Side-chain substitutions in a minibinder for a Streptomyces dehydrogenase

The target is an isocitrate/isopropylmalate family dehydrogenase from Streptomyces.

Target sequence: NTKVDKSGTFTVTFTPDDGSEPQVHDVVKIPEDGGVIMGMYNFRKSIQDFARSSFNFALQQNYPVFLSTKNTILKGYDGMFKDEFERIFTEEYREQFDAKGLTYEHRLIDDMVASCLKWEGGYVWACKNYDGDVQSDTVA

Starting minibinder sequence: GIHIMPTSAKDEKFIAEMPNNIKTKEQRKKAVFLLLKIMRELSKIPFEEAKSIEIDGKERILVREGDELKVVIDGLEFRIRRL

Co-folded model of the target and the binder:
Amino acid sequence: NTKVDKSGTFTVTFTPDDGSEPQVHDVVKIPEDGGVIMGMYNFRKSIQDFARSSFNFALQQNYPVFLSTKNTILKGYDGMFKDEFERIFTEEYREQFDAKGLTYEHRLIDDMVASCLKWEGGYVWACKNYDGDVQSDTVA
Amino acid sequence: GIHIMPTSAKDEKFIAEMPNNIKTKEQRKKAVFLLLKIMRELSKIPFEEAKSIEIDGKERILVREGDELKVVIDGLEFRIRRL
Repeated sequence: NTKVDKSGTFTVTFTPDDGSEPQVHDVVKIPEDGGVIMGMYNFRKSIQDFARSSFNFALQQNYPVFLSTKNTILKGYDGMFKDEFERIFTEEYREQFDAKGLTYEHRLIDDMVASCLKWEGGYVWACKNYDGDVQSDTVA
Repeated sequence: GIHIMPTSAKDEKFIAEMPNNIKTKEQRKKAVFLLLKIMRELSKIPFEEAKSIEIDGKERILVREGDELKVVIDGLEFRIRRL
């Protein structure tokens, strides 16, 4: 997160360690009044560890799991969470969950919040570390 | 209920439960959104170094009780621990 005080283009470059061609993405043009910029990142292994921790905890508590994302808007970032949770559940946890009558579901964050207002508990909510921004859309 | 295990840049996972003193639907709504904000702010700092977080423009003091952090906001008590 960095302030910029003039117009320009915010770009992101990934330079592979193996010397292959860098990936360059033009993110947005900043108008003359400037703005603030911020990068979000995560690691596949961290996401995998989060998924396994969520499923293991749920088996201990005998609770279903809900993952919330905004993957329809943040397709790359949130998409990896959704894809890795689904893959790990299917490959490593589905049989154990089925045996206990437990489920795993992905939900959009707005839908999950609405459910939490209605539900009396008894679930594990796997919530990404940036989901705290959802409140700004619901407080007016 | 049992809620929220966000990931952090420091690979820490947190768990918190909804406050057990919720009496109204309005308090439940407030508690859900406060919990999301608390977990987001905690994910930015190492759990063992956390002393305060900013929620809704105000500094909120974290009280460490054993392996948990406690914060009280608007009479709602949140307890957070590492998983």

All structures and outcomes here are computed predictions, and no binding was measured.

The model suggests that Met5Ile leaves affinity for the target about where it was. In the binder's first strand, Met5 lies against target Ser54 and Phe57 and forms a backbone hydrogen bond with Trp125. Isoleucine trades these for target Phe50, while binder Val32 loses its contacts. The starting design remains the parent sequence.

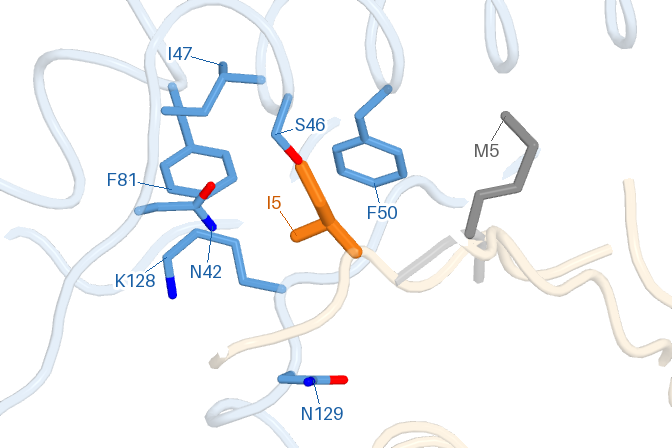
Met5Ile near target Phe50 and Asn129, with the old binder overlaid on the new pose, the old side chain gray, the new one orange and target residues blue. Dashes in these pictures mark polar contacts in a single prediction; a bond that most other predictions lack is treated as absent in the text.

When His3Tyr is introduced, the predicted complex is essentially no different. Binder His3 only grazes target Tyr123 and Trp125, whereas tyrosine meets Phe57 and Val124 and bonds to Trp125 through its backbone. Binder Val32 loses target Leu117, perhaps offsetting the gain, and the substitution is dropped.

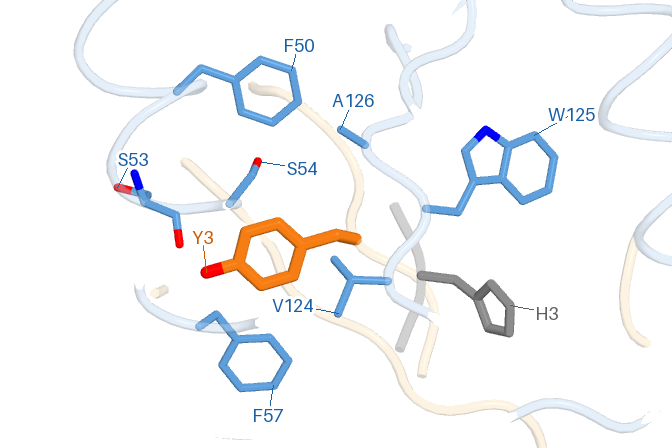
His3Tyr near target Phe57, Val124 and Trp125, with the old binder overlaid on the new pose.

The His3Ile variant shows better predicted binding. Isoleucine, nonpolar and well suited to strands, rests against target Trp125, which histidine hardly reached. The binder shifts, bringing its Ile4 onto target Phe57 and Val124 and its Met5 onto Cys127. A better-seated strand seems to outweigh the contacts lost by binder Val32, and this mutant becomes the parent sequence.

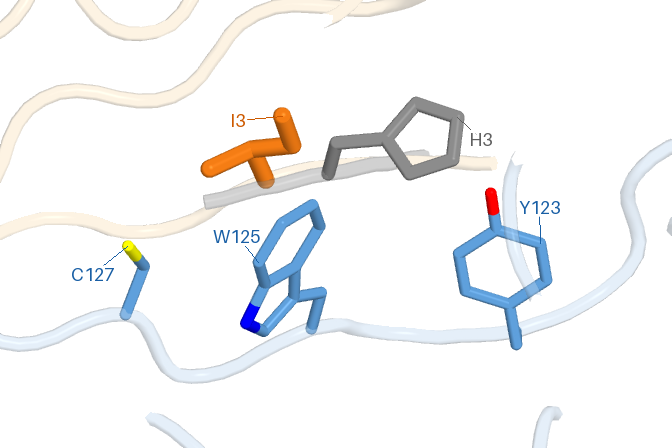
His3Ile beside target Tyr123, Trp125 and Cys127.

Should Arg28Lys/Phe33Leu/Ser43Tyr/Leu83Trp be made, recognition of the target is expected to deteriorate. In the binder's helix, Lys28 moves its hydrogen bond from the backbone of target Leu117 to those of Cys116 and Trp119, Leu33 exchanges target Val113 for Val139, and Tyr43 touches target Asn129 without serine's hydrogen bond. Binder Trp83 finds no new partners. No single cause can be assigned, and the set is discarded.

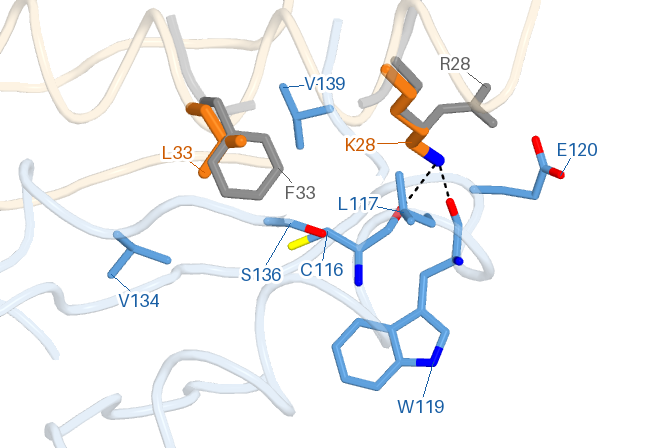
Arg28Lys and Phe33Leu near target Cys116, Leu117, Trp119 and Val139.

Incorporating Met5Lys/Leu36Asp is predicted to reduce affinity sharply, and the model cannot place the binder reliably. In the parent sequence, which is kept, Met5 lies against target Cys127 and Asn129, and Leu36 against target Trp125. Putting charges at these nonpolar binder positions probably costs them their surrounding water with little in return, though either substitution could dominate.

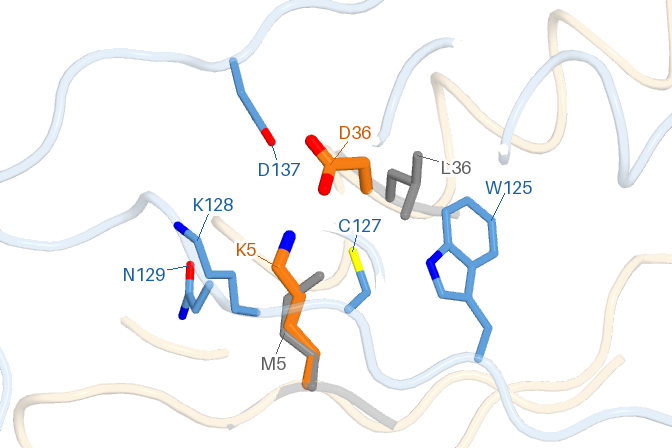
Met5Lys and Leu36Asp near target Trp125, Cys127 and Asn129.

The model suggests that Ile2Pro/Ser8Gln/Phe14Ile/Arg60Tyr leaves affinity higher than before. Binder Pro2 keeps isoleucine's contacts with target Phe57 and Tyr63 but loses Gln61 and a backbone bond to Tyr123. The other new residues have no persistent target partner. Elsewhere, binder Lys13 gains a hydrogen bond to target Ser53, and binder Arg28 one to the target's Cys116 backbone. The contacts do not reveal which substitution helps, and all four enter the parent sequence.

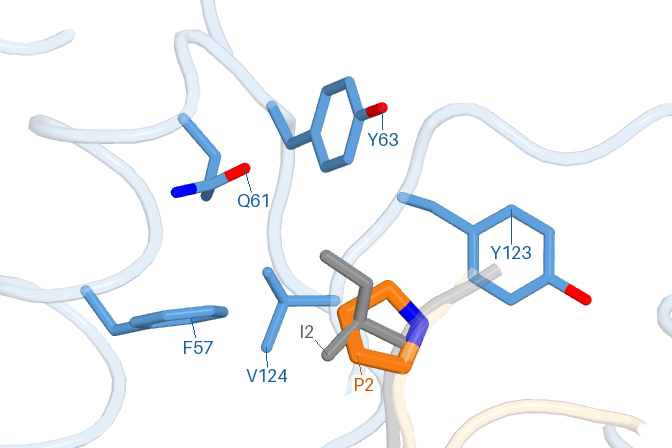
Ile2Pro beside target Phe57, Gln61 and Tyr63.

When Gln8Ile/Leu36Glu is introduced, the modelled complex is much weaker. Binder Ile8 only brushes target Asp131, and Glu36 gives up leucine's contact with target Trp125. The binder shifts, and its Arg28 loses a bond to the target's Trp119 backbone. A carboxylate is probably a poor partner for the face of tryptophan, which fits the earlier mutant containing Leu36Asp. Neither substitution is kept.

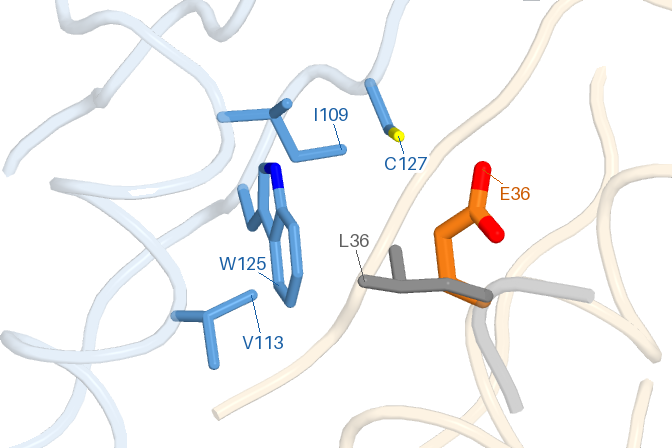
Leu36Glu near target Val113, Trp125 and Cys127.

The Pro2Phe/Val32Asp variant shows essentially unchanged predicted binding. Binder Phe2 recovers target Gln61 and the backbone bond to Tyr123, while Asp32 nearly loses valine's contact with target Leu117. A gain may cancel a loss, or both positions may be tolerant in this pose. The parent sequence stays.

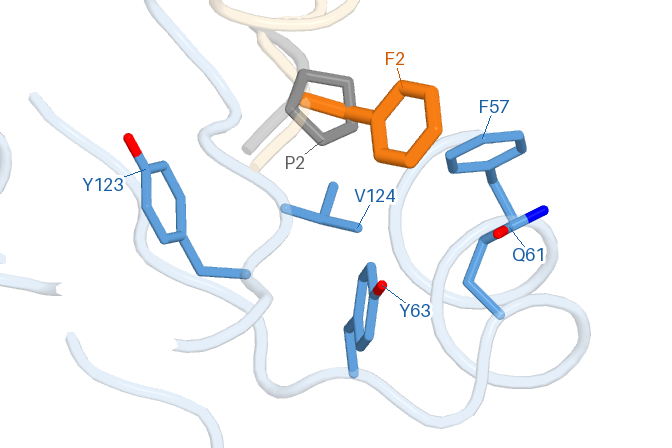
Pro2Phe beside target Phe57, Gln61, Tyr63 and Tyr123.

Should Lys13Arg/Phe33Val/Glu41Gln/Ser43Asp be made, predicted recognition deteriorates markedly. Despite keeping its charge, binder Arg13 loses lysine's salt bridge with target Asp49 and hydrogen bond to Ser53, bonding to the Ser46 backbone instead. The smaller binder Val33 no longer reaches target Val113. Binder Asp43 meets target Asn129, Gln41 has no partner, and the pose shifts. Losses in both strand and helix may add up, and the mutant is set aside.

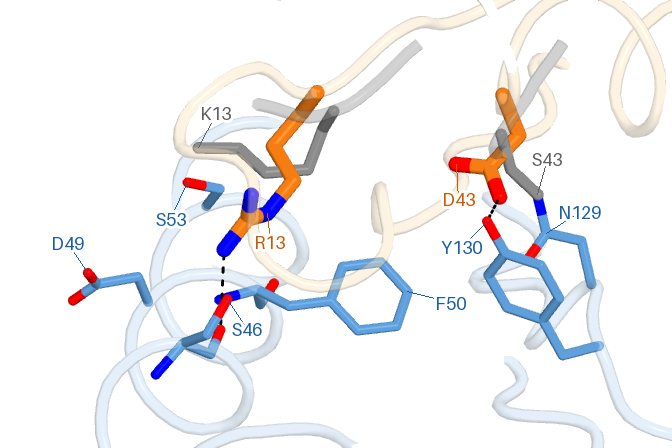
Lys13Arg and Ser43Asp near target Ser46, Asp49, Ser53 and Asn129.

Incorporating Ile3Phe/Ser43Leu is expected to reduce affinity greatly. Binder Phe3 adds target Cys116 and Tyr123 to its Trp125 contact, while Leu43 loses serine's faint touch on target Asn129. The binder moves, its Pro2 losing target Phe57 and a backbone bond to Trp125, and its Ile4 losing target Phe50. Extra contacts at one position can evidently accompany a worse overall fit, and the pair is dropped.

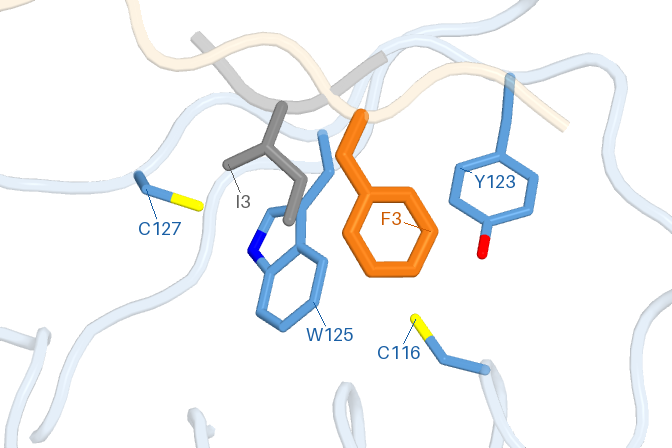
Ile3Phe among target Cys116, Tyr123 and Trp125.

The model suggests that Ile4Arg/Arg40Gln leaves affinity far lower than before, with no dependable binding pose. In the parent sequence, Ile4 sits among target Phe50, Phe57 and Val124, an unlikely home for a charge. Binder Arg40 forms a salt bridge with target Asp133 that neutral glutamine cannot reproduce. Either loss could be serious, and both original residues stay.

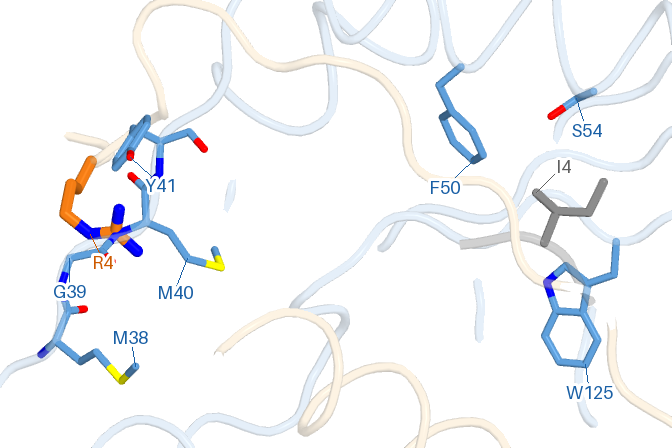
Ile4Arg near target Phe50, Ser54 and Trp125, with the mutant overlaid on the parent sequence's pose.

When Pro6Leu/Val32Leu is introduced, the predicted complex is tighter. Binder Pro6 touches only target Phe50 and has no backbone NH to donate. Leucine adds target Ser54 and takes over the backbone bonds to Trp125 and Cys127 from binder Ile4. The strand thus slides by two residues, and binder Gly1 and Pro2 now pair with target Gly122 and Tyr123. In the helix, Leu32 extends beyond target Leu117 to Val113, Cys116 and Trp125. Longer strand pairing and fuller packing could both contribute, and this becomes the parent sequence.

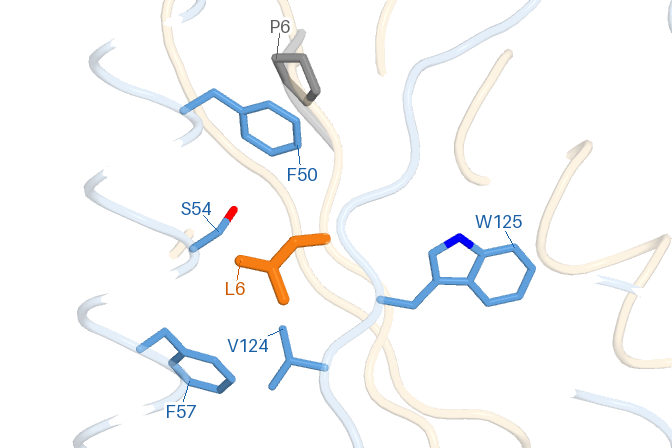
Pro6Leu near target Phe50, Ser54 and Trp125, with the old binder overlaid on the new pose.

The Leu32Lys/Leu36Phe/Arg40Gln/Ser43Thr variant shows much poorer predicted binding. Binder Lys32 bonds to the target backbone but abandons Val113, Leu117 and Trp125. Binder Phe36 spreads from target Trp125 to Ile109, Cys127 and Asp131, Gln40 swaps target Tyr130 for nearby backbone bonds, and Thr43 meets target Asn129. The new polar contacts may not repay the lost hydrophobic ones, and the set is discarded.

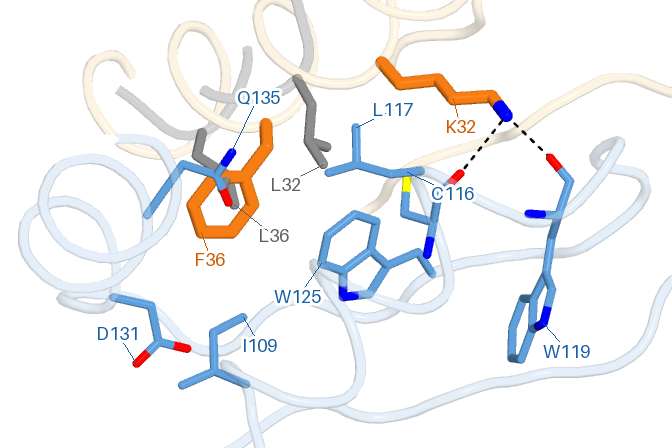
Leu32Lys and Leu36Phe near target Ile109, Cys116, Leu117 and Trp125.

Should Ile3Pro/Ala9Asn/Ile15Leu/Glu41Pro be made, recognition is predicted to deteriorate severely. Binder Pro3 keeps target Tyr123 but loses Gly121, and neighboring Pro2 loses its backbone bonds to target Gly122 and Tyr123. Binder Leu15 still meets target Phe57, while positions 9 and 41 remain without partners. The prolines may distort the strand and helix, since proline fits poorly within either. The parent sequence is retained.

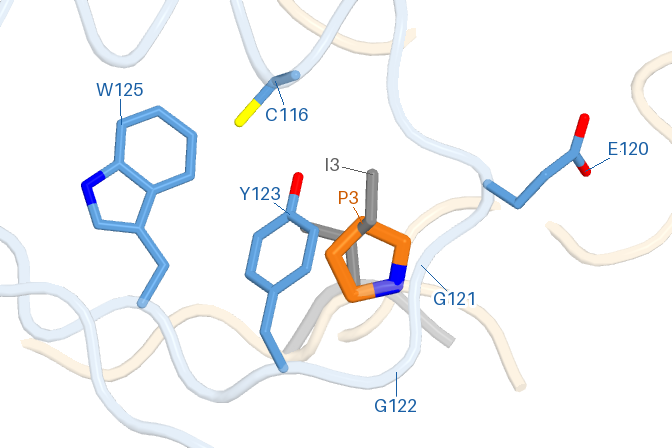
Ile3Pro beside target Gly121, Gly122 and Tyr123.

Incorporating Ile4Tyr/Leu6Ile/Gln8Glu/Ile15Leu is not expected to alter affinity appreciably. Binder Tyr4 keeps target Phe57 and Tyr63 and adds a hydrogen bond to Gln61, while Ile6 adds target Phe57 and Val124. Binder Glu8 keeps a bond to target Asn42 and gains Ser46 but loses Phe81, and Leu15 stays on target Phe57. With backbone pairing preserved, these swaps appear tolerated, but they are not carried forward.

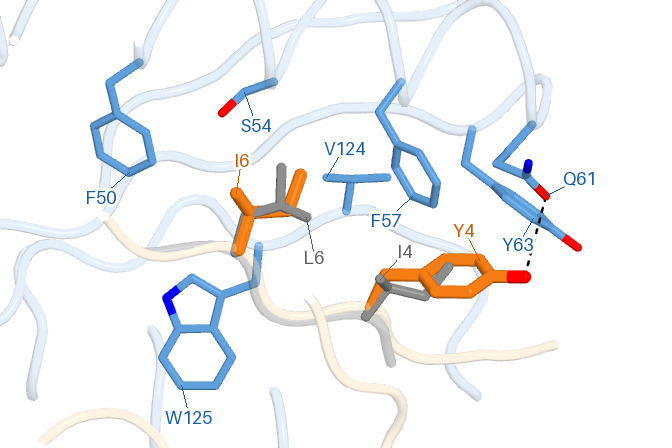
Leu6Ile and Ile4Tyr near target Phe50, Phe57, Gln61 and Tyr63.

The model suggests that Met18Arg/Leu32Val leaves affinity roughly where it was. In a binder loop, Arg18 bonds to the backbone of target Glu120, where methionine had no partner. Binder Val32 loses target Val113 but keeps Cys116, Leu117 and Trp125. A smaller nonpolar residue may suffice in this pose, unless arginine masks its cost. The parent sequence is unchanged.

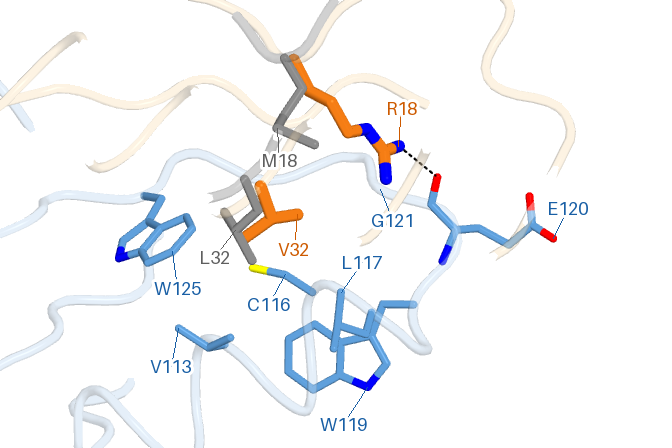
Leu32Val and Met18Arg near target Val113, Leu117, Glu120 and Trp125.

When Ala16Glu is introduced, the modelled complex is weaker. Neither residue at this position in the binder's second strand holds a target contact. Binder Leu6 gains target Val124 and binder Ile3 loses target Gly121, but these small changes do not explain the result. Alanine stays.

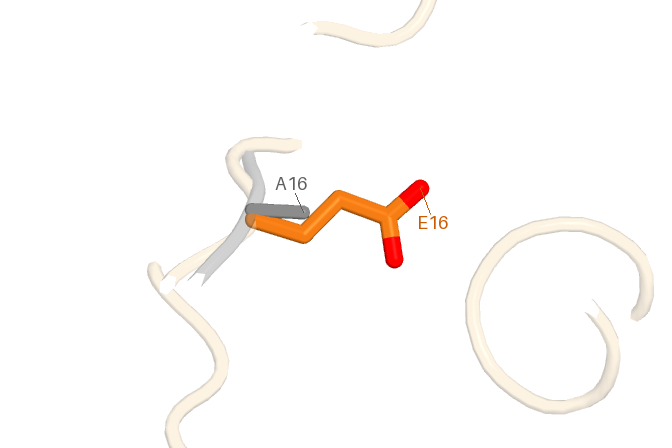
Ala16Glu, with no target residue close enough to be drawn.

The Pro2Leu/Thr7Tyr/Leu32Glu/Asp56His variant shows poorer predicted binding. Binder Leu2 preserves proline's contacts, and His56, like aspartate, has none. Binder Tyr7 replaces threonine's hydrogen bonds to target Cys127 and Asn129 with bonds to the Tyr130 and Asp131 backbone. Binder Glu32 retains only target Trp125, again suggesting that a charge here forfeits useful hydrophobic contact. None is kept.

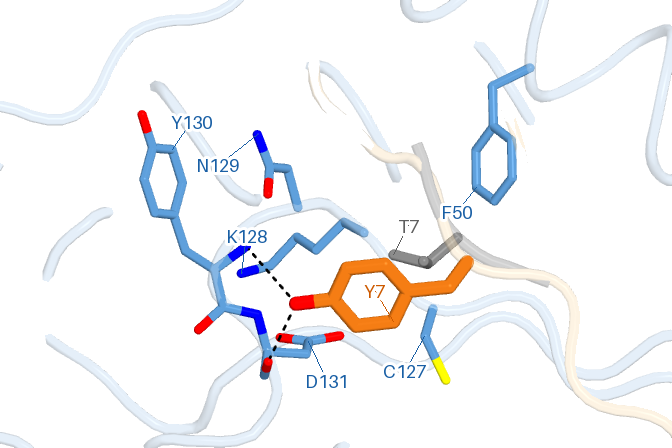
Thr7Tyr near target Cys127, Asn129, Tyr130 and Asp131.

Should Ala16Glu/Leu32Val be made, recognition is expected to deteriorate. Binder Glu16 again has no partner, and Val32 again loses target Val113, although binder Leu35 and Met39 gain target Trp125 and Cys127, respectively. Since Ala16Glu is unfavorable alone, it is the likelier cause, and the pair is dropped.

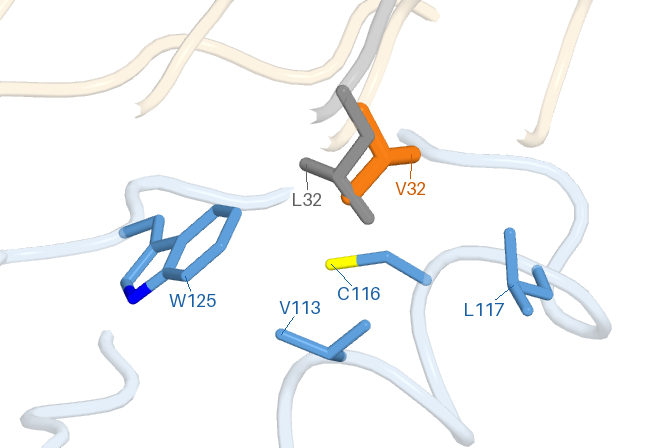
Leu32Val beside target Val113, Cys116, Leu117 and Trp125.

The best design is therefore the parent sequence carrying Ile2Pro/His3Ile/Pro6Leu/Ser8Gln/Phe14Ile/Val32Leu/Arg60Tyr. It is predicted to bind far better than the starting design, with a confidently modelled interface.

Final sequence: GPIIMLTQAKDEKIIAEMPNNIKTKEQRKKALFLLLKIMRELSKIPFEEAKSIEIDGKEYILVREGDELKVVIDGLEFRIRRL

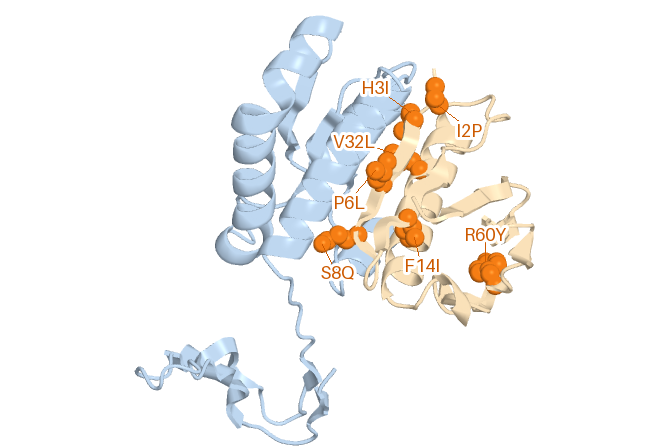
The whole final complex, with the target pale blue, the binder pale orange and side chains that differ from the start as orange spheres.

The predictions favor a binder whose first strand pairs, backbone to backbone, with the target between Gly122 and Cys127. They favor isoleucine at binder position 3 and hydrophobic side chains at 4, 5 and 6: Ile4 for target Phe57 and Tyr63, Met5 for Trp125 and Cys127, and Leu6 for Phe50 and Ser54. In the helix, they favor aliphatic residues at 32 and 36, covering target Trp125 and the patch around Leu117, with binder Phe33 against target Val113.

Polar contacts border this modelled core. Binder Thr7 and Gln8 hydrogen-bond to target Asn129 and Asn42, binder Lys13 and Lys44 form salt bridges with target Asp49 and Asp131, and binder Arg28 bonds to the target backbone.

The predictions argue against glutamate at binder position 16. Less certainly, because these substitutions come in groups, they disfavor charges at 4, 5 and 36, a charge at 32 in the final pose, proline at 3, 6 or 41, and replacing Arg40 or Ser43. Overall, they favor continuous strand pairing and well-fitted nonpolar side chains over simply adding contacts.